Mutating a nanobody against an FMN-dependent NADH:quinone oxidoreductase

The target, an FMN-dependent NADH:quinone oxidoreductase from Sphingomonadales: MSERLLHVIGSPRGERSRSVKVAERLIEGLVAASPGASVETLNVCSAQLPALTGPVIEGRYALIEGREVADEVRAAWAQIGEAVAHFLSFDTIVFSVPMWNFGIPWQLKQYIDTITQPGMAFRVSETGVEGLGAGKRAILVASGALDIRAGTPGGELDHQVRFMQAWLGFIGITDVHVVHLRPTYGPPEAVEAAMAEAYASAEALVSDLSRASRV

The starting nanobody: QVQLVESGGGSVQAGGSLRLSCAASGSTLFIFRYGWFRQAPGKEREGVAALRPVLGIKYYADSVKGRFTVSLDNAKNTVYLQMNSLKPEDTALYYCAAGTPPFGGENAFENFDYWGQGTQVTVSA

Folding the sequences together gives this model.
């Protein structure tokens, strides 16, 4: 079976971003280990996602009930549905995520809000919530200007990886791996060491995942 | 209803460039994929390039990667195919196509509902 990979770029810097460079090395390794694998790239900063305005949200209820809505509202929900179906069509999703204000960039959050829709990415019942992303793998390449780590004075300020893990779990993706790239600011030798460590971690992860996929 | 009108075809020597245009009109809000296809005499029509307007994702046939670029001007509802480093084997009738919902296929070159008339591209050796 040919694996389908999606590279979601959450950085407005695109290919110049350090997290993108690390993710590309990781993806090259995954593709090399999986004959026939394919890769698509989505830069959320280049997407033209529909705004989730009051009328658009209200129109969801009208559409569910079979009532008429304005063409613009109907098009917005078709666009949302297409984006969700696209995301769910991949086996492995690699995210390039810089840390912005202890969290994720707003453009990535907009994409997440667009695709995280009831009846599409998750289902709600009287017994709870079921994510519809089961069986998928996610890999986070998480970068940050500061070296914020668990067990350090700043470690509890990490809402970047914690948010991504919570969201992925909510939509049913529990096979989640993280490659850290930090610090990306400071003395040049510290930044270069962080890059080298991130590349080494990416290569080790590829090796681990490739062994697990051999059947 | 969607209407698609191609322009920009012509004759060029190998190594040259052409830019095809496709103007879309009508119910363009519901176009979720544009495609460029081509058909050489005696051959089946094949996909060349495709674009998802909302996500901004672009797709290319292996034979044109690195030489052709698809793009969209949303304000003009016009999709372009920039063709560089043209080869005689690129000679074909080029078609613009558009897809509308329901759109569920994973193949970038399937499920197109509307087609233009085609514009001829001829590349001489």
């Amino acid at each position: 079976m040919s694996e389908r990979l999606l590279h979601v770029i959450g950085s407005p810097r695109g290919e110049r971003s350090r997290s993108v460079k690390v993710a590309e090395r990781l993806i090259e390794g995954l593709v090399a280990a999986s004959p026939g694998a394919s890769v698509e790239t989505l830069n959320v900063c280049s997407a033209q996602l529909p705004a989730l305005t009051g009328p658009v949200i209200e129109g969801r209820y009208a559409l569910i009930e079979g009532r008429e809505v304005a063409d613009e509202v109907r098009a917005a929900w078709a666009q949302i549905g297409e984006a969700v179906a696209h995301f769910l069509s991949f086996d492995t999703i690699v995210f390039s995520v810089p840390m912005w204000n202890f969290g994720i960039p707003w453009q990535l959050k907009q994409y997440i809000d667009t695709i995280t829709q009831p009846g599409m990415a998750f289902r709600v019942s009287e017994t709870g919530v079921e994510g519809l992303g089961a069986g998928k793998r996610a890999i986070l390449v998480a970068s940050g200007a500061l070296d914020i780590r668990a067990g350090t004075p700043g470690g509890e300020l990490d809402h970047q990886v914690r948010f991504m893990q919570a969201w992925l779990g909510f939509i049913g993706i529990t096979d989640v791996h993280v490659v850290h790239l930090r610090p990306t600011y400071g003395p040049p030798e510290a930044v270069e060491a962080a890059m080298a460590e991130a590349y080494a971690s990416a290569e080790a992860l590829v090796s681990d995942l490739s062994r697990a996929s051999r059947v | 209803q969607v209407q698609l009108v191609e322009s920009g075809g012509g004759s060029v020597q190998a190594g040259g460039s052409l830019r095809l245009s496709c103007a879309a009109s009508g119910s363009t809000l519901f176009i979720f994929r544009y495609g460029w296809f081509r058909q050489a005499p005696g051959k089946e029509r094949e996909g060349v390039a495709a674009l998802r307007p909302v996500l901004g994702i672009k797709y290319y046939a292996d034979s044109v990667k690195g030489r052709f670029t698809v793009s969209l001007d949303n304000a003009k509802n016009t999709v372009y195919l920039q063709m560089n480093s043209l080869k005689p084997e690129d000679t074909a009738l080029y078609y613009c196509a558009a897809g509308t919902p329901p759109f569920g296929g994973e193949n970038a070159f399937e499920n197109f509902d509307y087609w233009g008339q085609g514009t001829q591209v001829t590349v001489s050796a």

The site centres on a helical stretch of the target from Asp71 to Ser89, where several alanines lie among charged and polar residues. Beside it are strand residues Arg4, Glu40 and Leu42 and a loop around Gln48. The starting nanobody lays CDR1 along the helical stretch, sets CDR2 between the helix, strand and loop, and reaches the target's Arg4 with CDR3. Residues are numbered sequentially along each chain, not by an antibody scheme.

Every structure and every effect on binding described here is computed, not measured. Each variant is built on and compared with the working design, meaning the best one up to that point.

1. What does asparagine in place of Gly56 do in CDR2? It is expected to help. The glycine has no lasting contact with the target, whereas the asparagine forms a hydrogen bond with the backbone of the target's Ser46. A short amide side chain suits an exposed loop backbone, and the added bond probably accounts for the gain. Asn56 joins the working design.

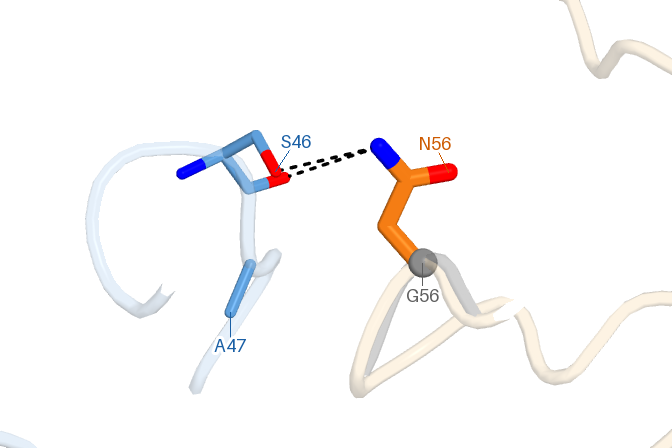
Asparagine in place of Gly56 near the target's Ser46 and Ala47, with the old residue in gray, the new one in orange and target residues in blue. Dashes in these pictures mark polar contacts in a single prediction; a bond that most other predictions lack is treated as absent in the text.

2. How does the nanobody fare with leucine in place of Phe32 and proline in place of Glu106? This variant is predicted to bind more tightly. In CDR1, Leu32 meets the same target residues as the phenylalanine: Ala78, Gln79 and Glu82. In CDR3, Pro106 still rests against the target's Arg4 but gives up the glutamate's salt bridge, which therefore seems dispensable. The contacts do not explain the gain, and neither mutation can be credited alone. Both are carried forward.

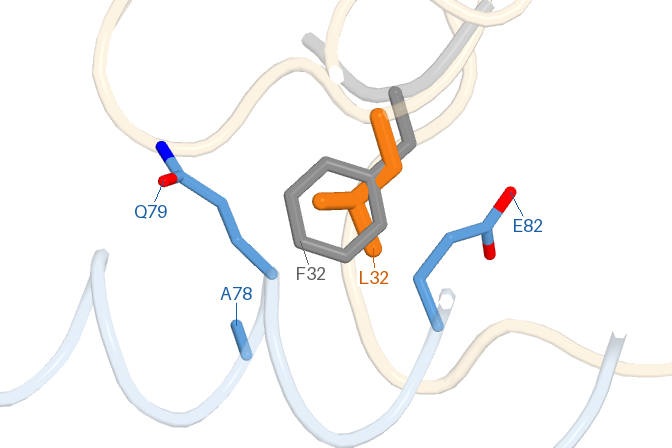
Leucine in place of Phe32, with the target's Ala78, Gln79 and Glu82.

3. What happens in CDR2 with lysine in place of Arg52 and aspartate in place of Leu55? The pair is predicted to be strongly deleterious, and the complex can no longer be modelled with confidence. In the working design, Arg52 forms a salt bridge with the target's Glu82 and leans on His86, while Leu55 sits against the target's Leu42, Ala83 and His86. Burying a carboxylate in that largely nonpolar patch would be costly, and lysine lacks arginine's broad, flat guanidinium group. Either could be responsible, and both are dropped.

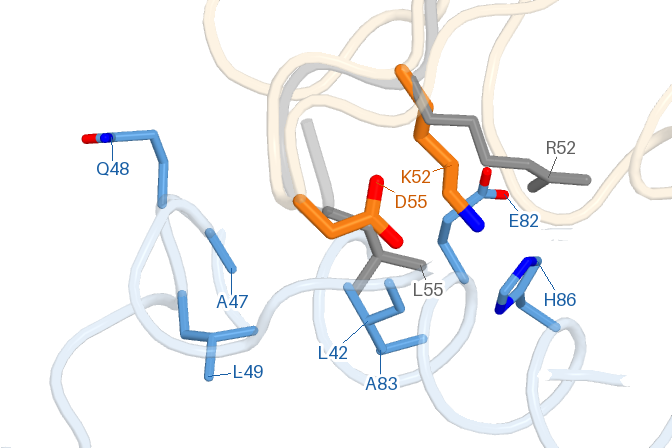
Lysine in place of Arg52 and aspartate in place of Leu55, laid onto the working design's pose, with target residues including Leu42, Glu82, Ala83 and His86.

4. What is the effect of glutamate in place of Ile57? It is expected to hurt badly, and no reliable binding arrangement emerges. This CDR2 isoleucine covers the target's Leu42 and His86. Glutamate would bring a charge to that surface and lie near the target's Glu40, so lost hydrophobic contact and repulsion are both plausible causes. Ile57 stays.

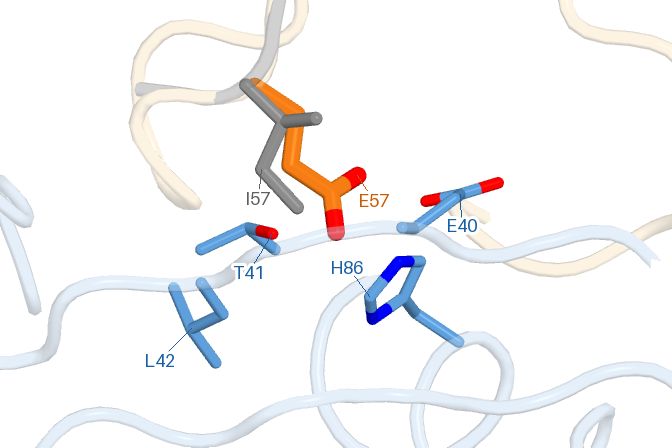
Glutamate in place of Ile57, laid onto the working design's pose, with the target's Glu40, Thr41, Leu42 and His86.

5. How does valine in place of Tyr59 affect binding? The variant is predicted to bind far more weakly, with its position on the target left uncertain. The CDR2 tyrosine lies against the target's Glu40 and hydrogen-bonds to it. Valine is much shorter and has no polar group, so it presumably supplies neither interaction. The working design keeps Tyr59.

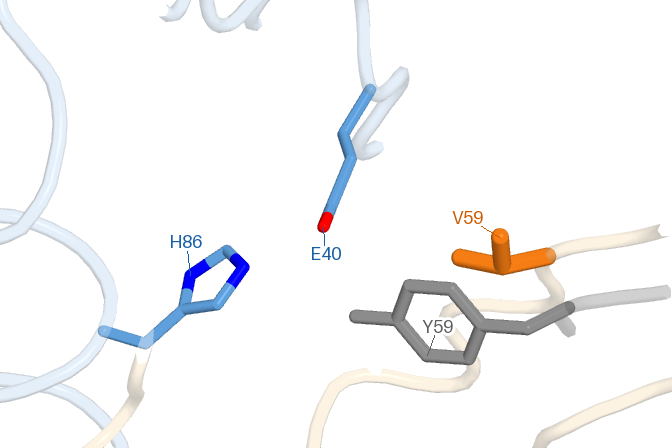
Valine in place of Tyr59, with the target's Glu40 and His86.

6. What comes of tyrosine in place of Phe103 in CDR3? This mutation is predicted to be beneficial. The phenylalanine touches only Glu82 on the target, while the tyrosine also reaches Ala85 and His86. The hydroxyl may make the ring more comfortable on this partly polar surface, though the modelled gain is in contact along the helix, with no new hydrogen bond. Tyr103 is adopted.

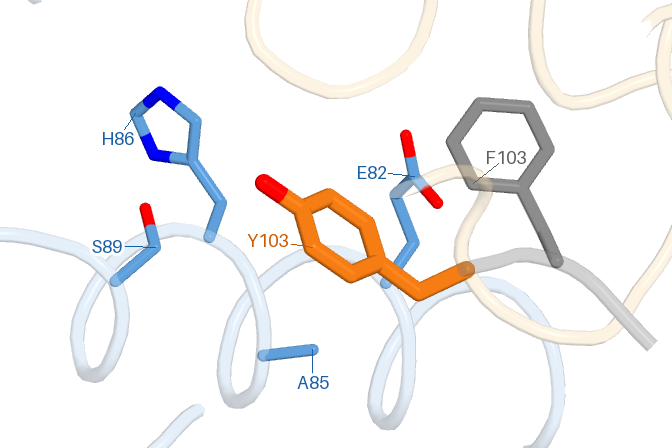
Tyrosine in place of Phe103, with the target's Glu82, Ala85, His86 and Ser89.

7. What about phenylalanine in place of Tyr59? It is expected to hurt severely, leaving no dependable model of the complex. Phenylalanine keeps the ring and lacks only the hydroxyl that can bond to the target's Glu40. Taken with the valine variant, this suggests that the hydrogen bond is what matters and that aromatic bulk alone is not enough. Tyr59 again remains.

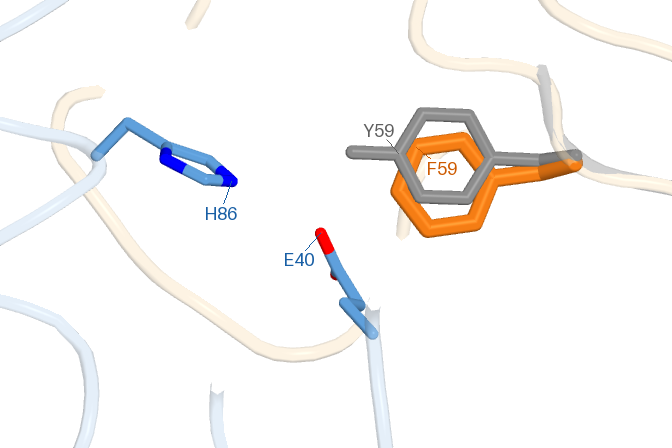
Phenylalanine in place of Tyr59, laid onto the working design's pose, with the target's Glu40 and His86.

8. What does lysine in place of Pro101 do in CDR3? The nanobody is predicted to bind more tightly. The proline rests on the target's Ala78, whereas the lysine only grazes Glu82, and the larger changes are elsewhere. The nanobody's Leu29 gains contact with the target's Ala75, Arg33 with Glu82, and Pro102 with Gly81. Meanwhile, Tyr103 gives up its packing against the target's Glu82, Ala85 and His86. Removing the rigid proline may let the loops settle differently, and a positive charge may suit this acidic area. Lys101 enters the working design.

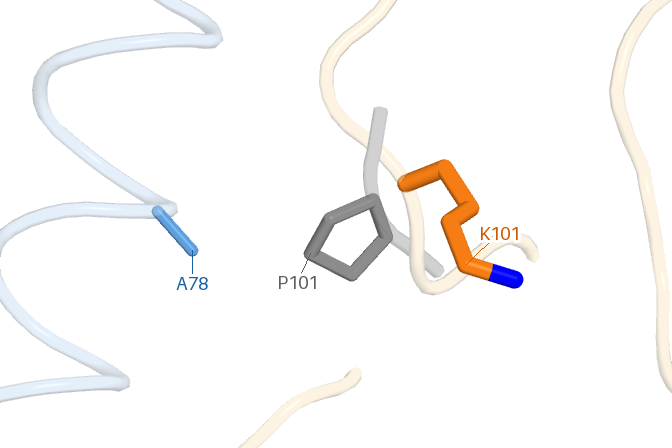
Lysine in place of Pro101, with the target's Ala78.

9. Does arginine in place of Lys101 make a difference? It is predicted to be neutral. Like the lysine, it makes only glancing contact with the target's Glu82. This fits the idea that the position acts through loop shape or overall charge more than through a specific pairing. Lys101 is retained.

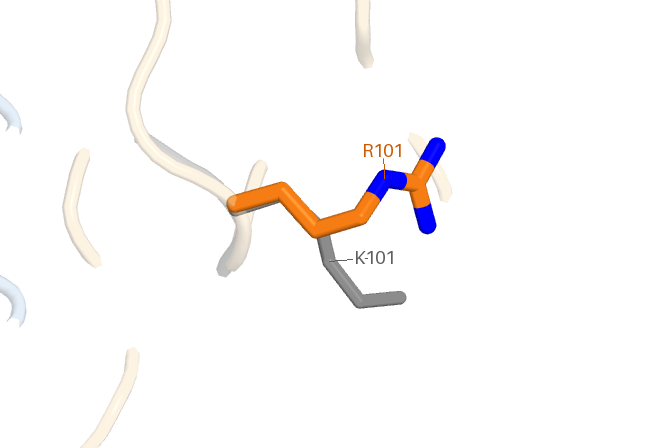
Arginine in place of Lys101, with no target residue close enough to be drawn.

10. How does the design respond to glutamate in place of Arg33 in CDR1? The variant is predicted to bind more weakly. Arg33 lies against the target's Glu82 and forms a salt bridge with it, while the glutamate holds no consistent contact. The nanobody's Arg52 also loses touch with the target's His86, although Leu55 picks up the target's Tyr111. Trading attraction to Glu82 for repulsion is the likely cause, and Arg33 stays.

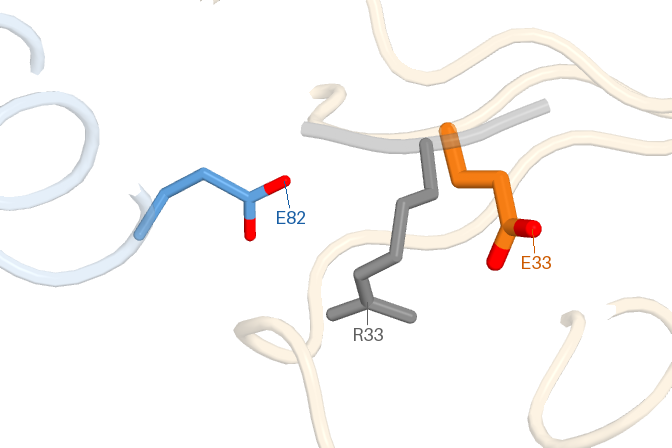
Glutamate in place of Arg33, with the target's Glu82.

11. What follows from isoleucine in place of Val54 together with methionine in place of Leu55? Little change in binding is expected. Ile54 keeps the backbone-to-backbone hydrogen bond with the target's Gln48 and the contact with Gln79, and it touches Glu82 instead of Leu49. Met55 covers the same target patch as the leucine. Nearby, the nanobody's Asn56 loses its bond to Ser46, and Ile57 its contact with His86. These hydrophobic replacements appear tolerable as a pair, but neither is kept.

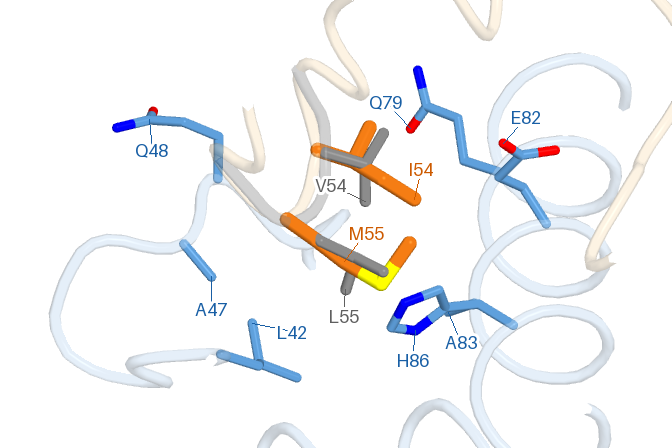
Isoleucine in place of Val54 and methionine in place of Leu55, with target residues including Leu42, Gln48, Gln79, Ala83 and His86.

12. How does isoleucine in place of Pro102 fare in CDR3? The predicted effect is neutral. Proline lies over the target's Ala78 and Gly81, and isoleucine over Gly81 and Glu82. Glycine leaves the helix surface open here, and either nonpolar side chain seems able to cover it. Pro102 remains.

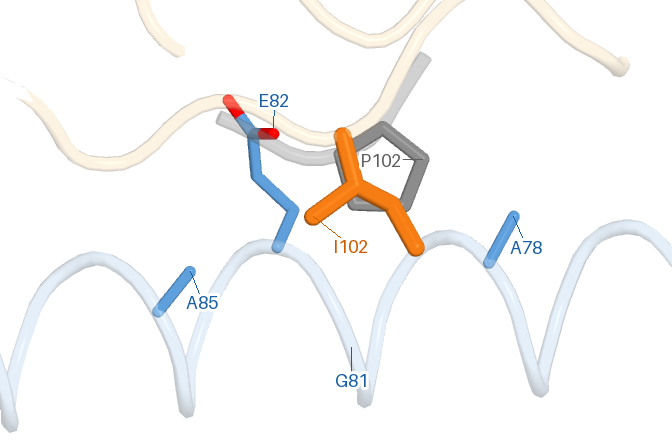
Isoleucine in place of Pro102, with the target's Ala78, Gly81, Glu82 and Ala85.

13. What happens with alanine in place of Pro106? The variant is predicted to bind about as tightly as the working design. Both residues touch the target's Arg4, so a small uncharged side chain appears sufficient, with no special need for the proline ring. The working design continues with Pro106.

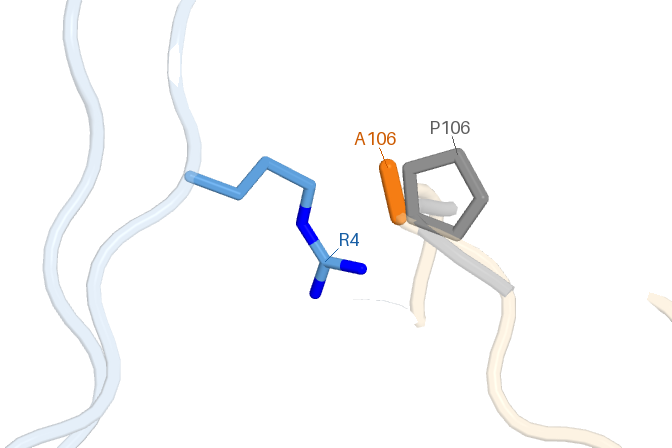
Alanine in place of Pro106, with the target's Arg4.

14. What is the result of glycine in place of the nanobody's Asn111? It is expected neither to help nor to hurt. This CDR3 position makes no persistent contact with the target as either residue, which probably explains why the side chain can go. Asn111 is left as it is.

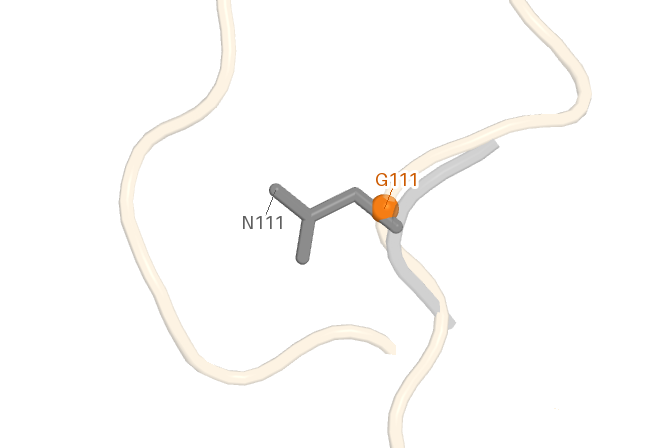
Glycine in place of the nanobody's Asn111, with no target residue close enough to be drawn.

15. How does isoleucine in place of Leu55 compare? It is predicted to be neutral. Isoleucine keeps contact with the target's Leu42 and His86 but not Ala83, and the nanobody's Ile57 loses contact with His86. Along with the methionine variant, this suggests that hydrophobic character matters more here than exact shape. Leu55 is kept.

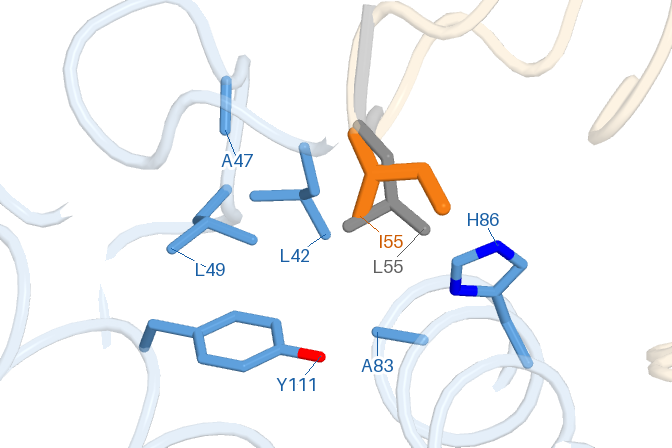
Isoleucine in place of Leu55, with target residues including Leu42, Ala83 and His86.

16. What does arginine in place of Leu29 do in CDR1? Predicted binding is essentially unchanged. Arginine keeps the leucine's contacts with the target's Asp71, Glu72 and Ala75 and adds a salt bridge to Glu72. At the edge of the site, that bridge may barely repay the cost of shedding water and fixing a flexible side chain. Leu29 stays.

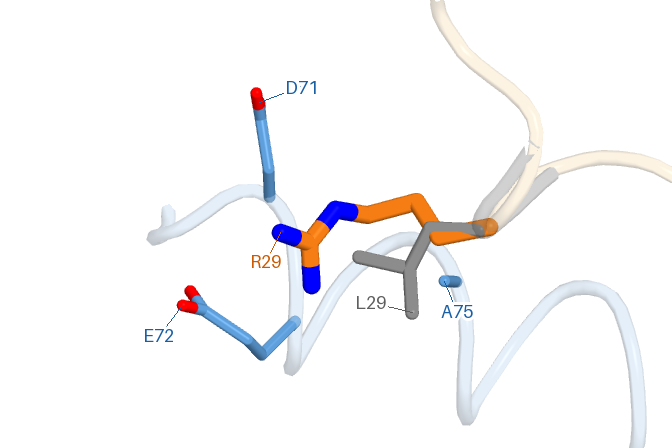
Arginine in place of Leu29, with the target's Asp71, Glu72 and Ala75.

The best design overall is variant 8, which carries Leu32, Asn56, Lys101, Tyr103 and Pro106. It is predicted to bind far more tightly than the starting nanobody, and its interface is modelled with confidence.

Its sequence: QVQLVESGGGSVQAGGSLRLSCAASGSTLFILRYGWFRQAPGKEREGVAALRPVLNIKYYADSVKGRFTVSLDNAKNTVYLQMNSLKPEDTALYYCAAGTKPYGGPNAFENFDYWGQGTQVTVSA

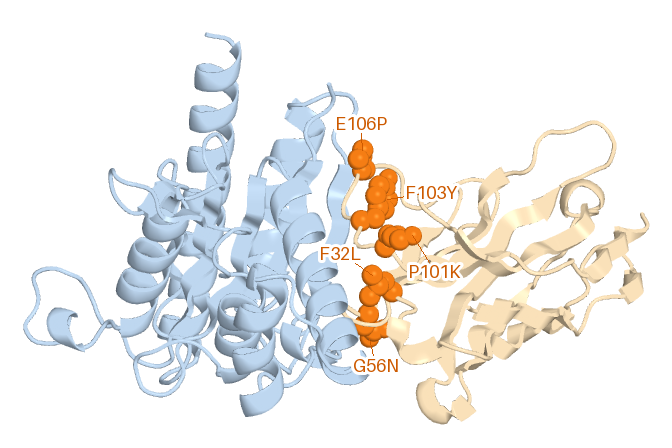
The whole final complex, with the target in pale blue, the nanobody in pale orange and the side chains that differ from the start as orange spheres.

So what does this target want from a binder? The predictions favor an interface anchored by CDR2. They call for tyrosine at nanobody position 59 to bond with the target's Glu40, and hydrophobic side chains at 55 and 57 to cover the target's Leu42 and His86. The adjacent target loop offers hydrogen bonds through its backbone, from Gln48 to the nanobody's Val54 and from Ser46 to Asn56. The target's Glu82 is best met with positive charge, supplied by Arg33 and Arg52, although Arg52 is never tested alone.

Along the helix, the favored design places Leu29, Phe30, Leu32 and Pro102 against the target, with backbone hydrogen bonds from Tyr103 to the target's Glu82 and from Gly104 to Ser89. Lysine or arginine is preferred to proline at 101. Nanobody positions 29, 102, 106 and 111 tolerate the alternatives tried, and salt bridges to the target's Arg4 or Glu72 appear optional. The predictions argue against removing the Tyr59 hydroxyl and against acidic side chains at 33, at 57 and probably at 55.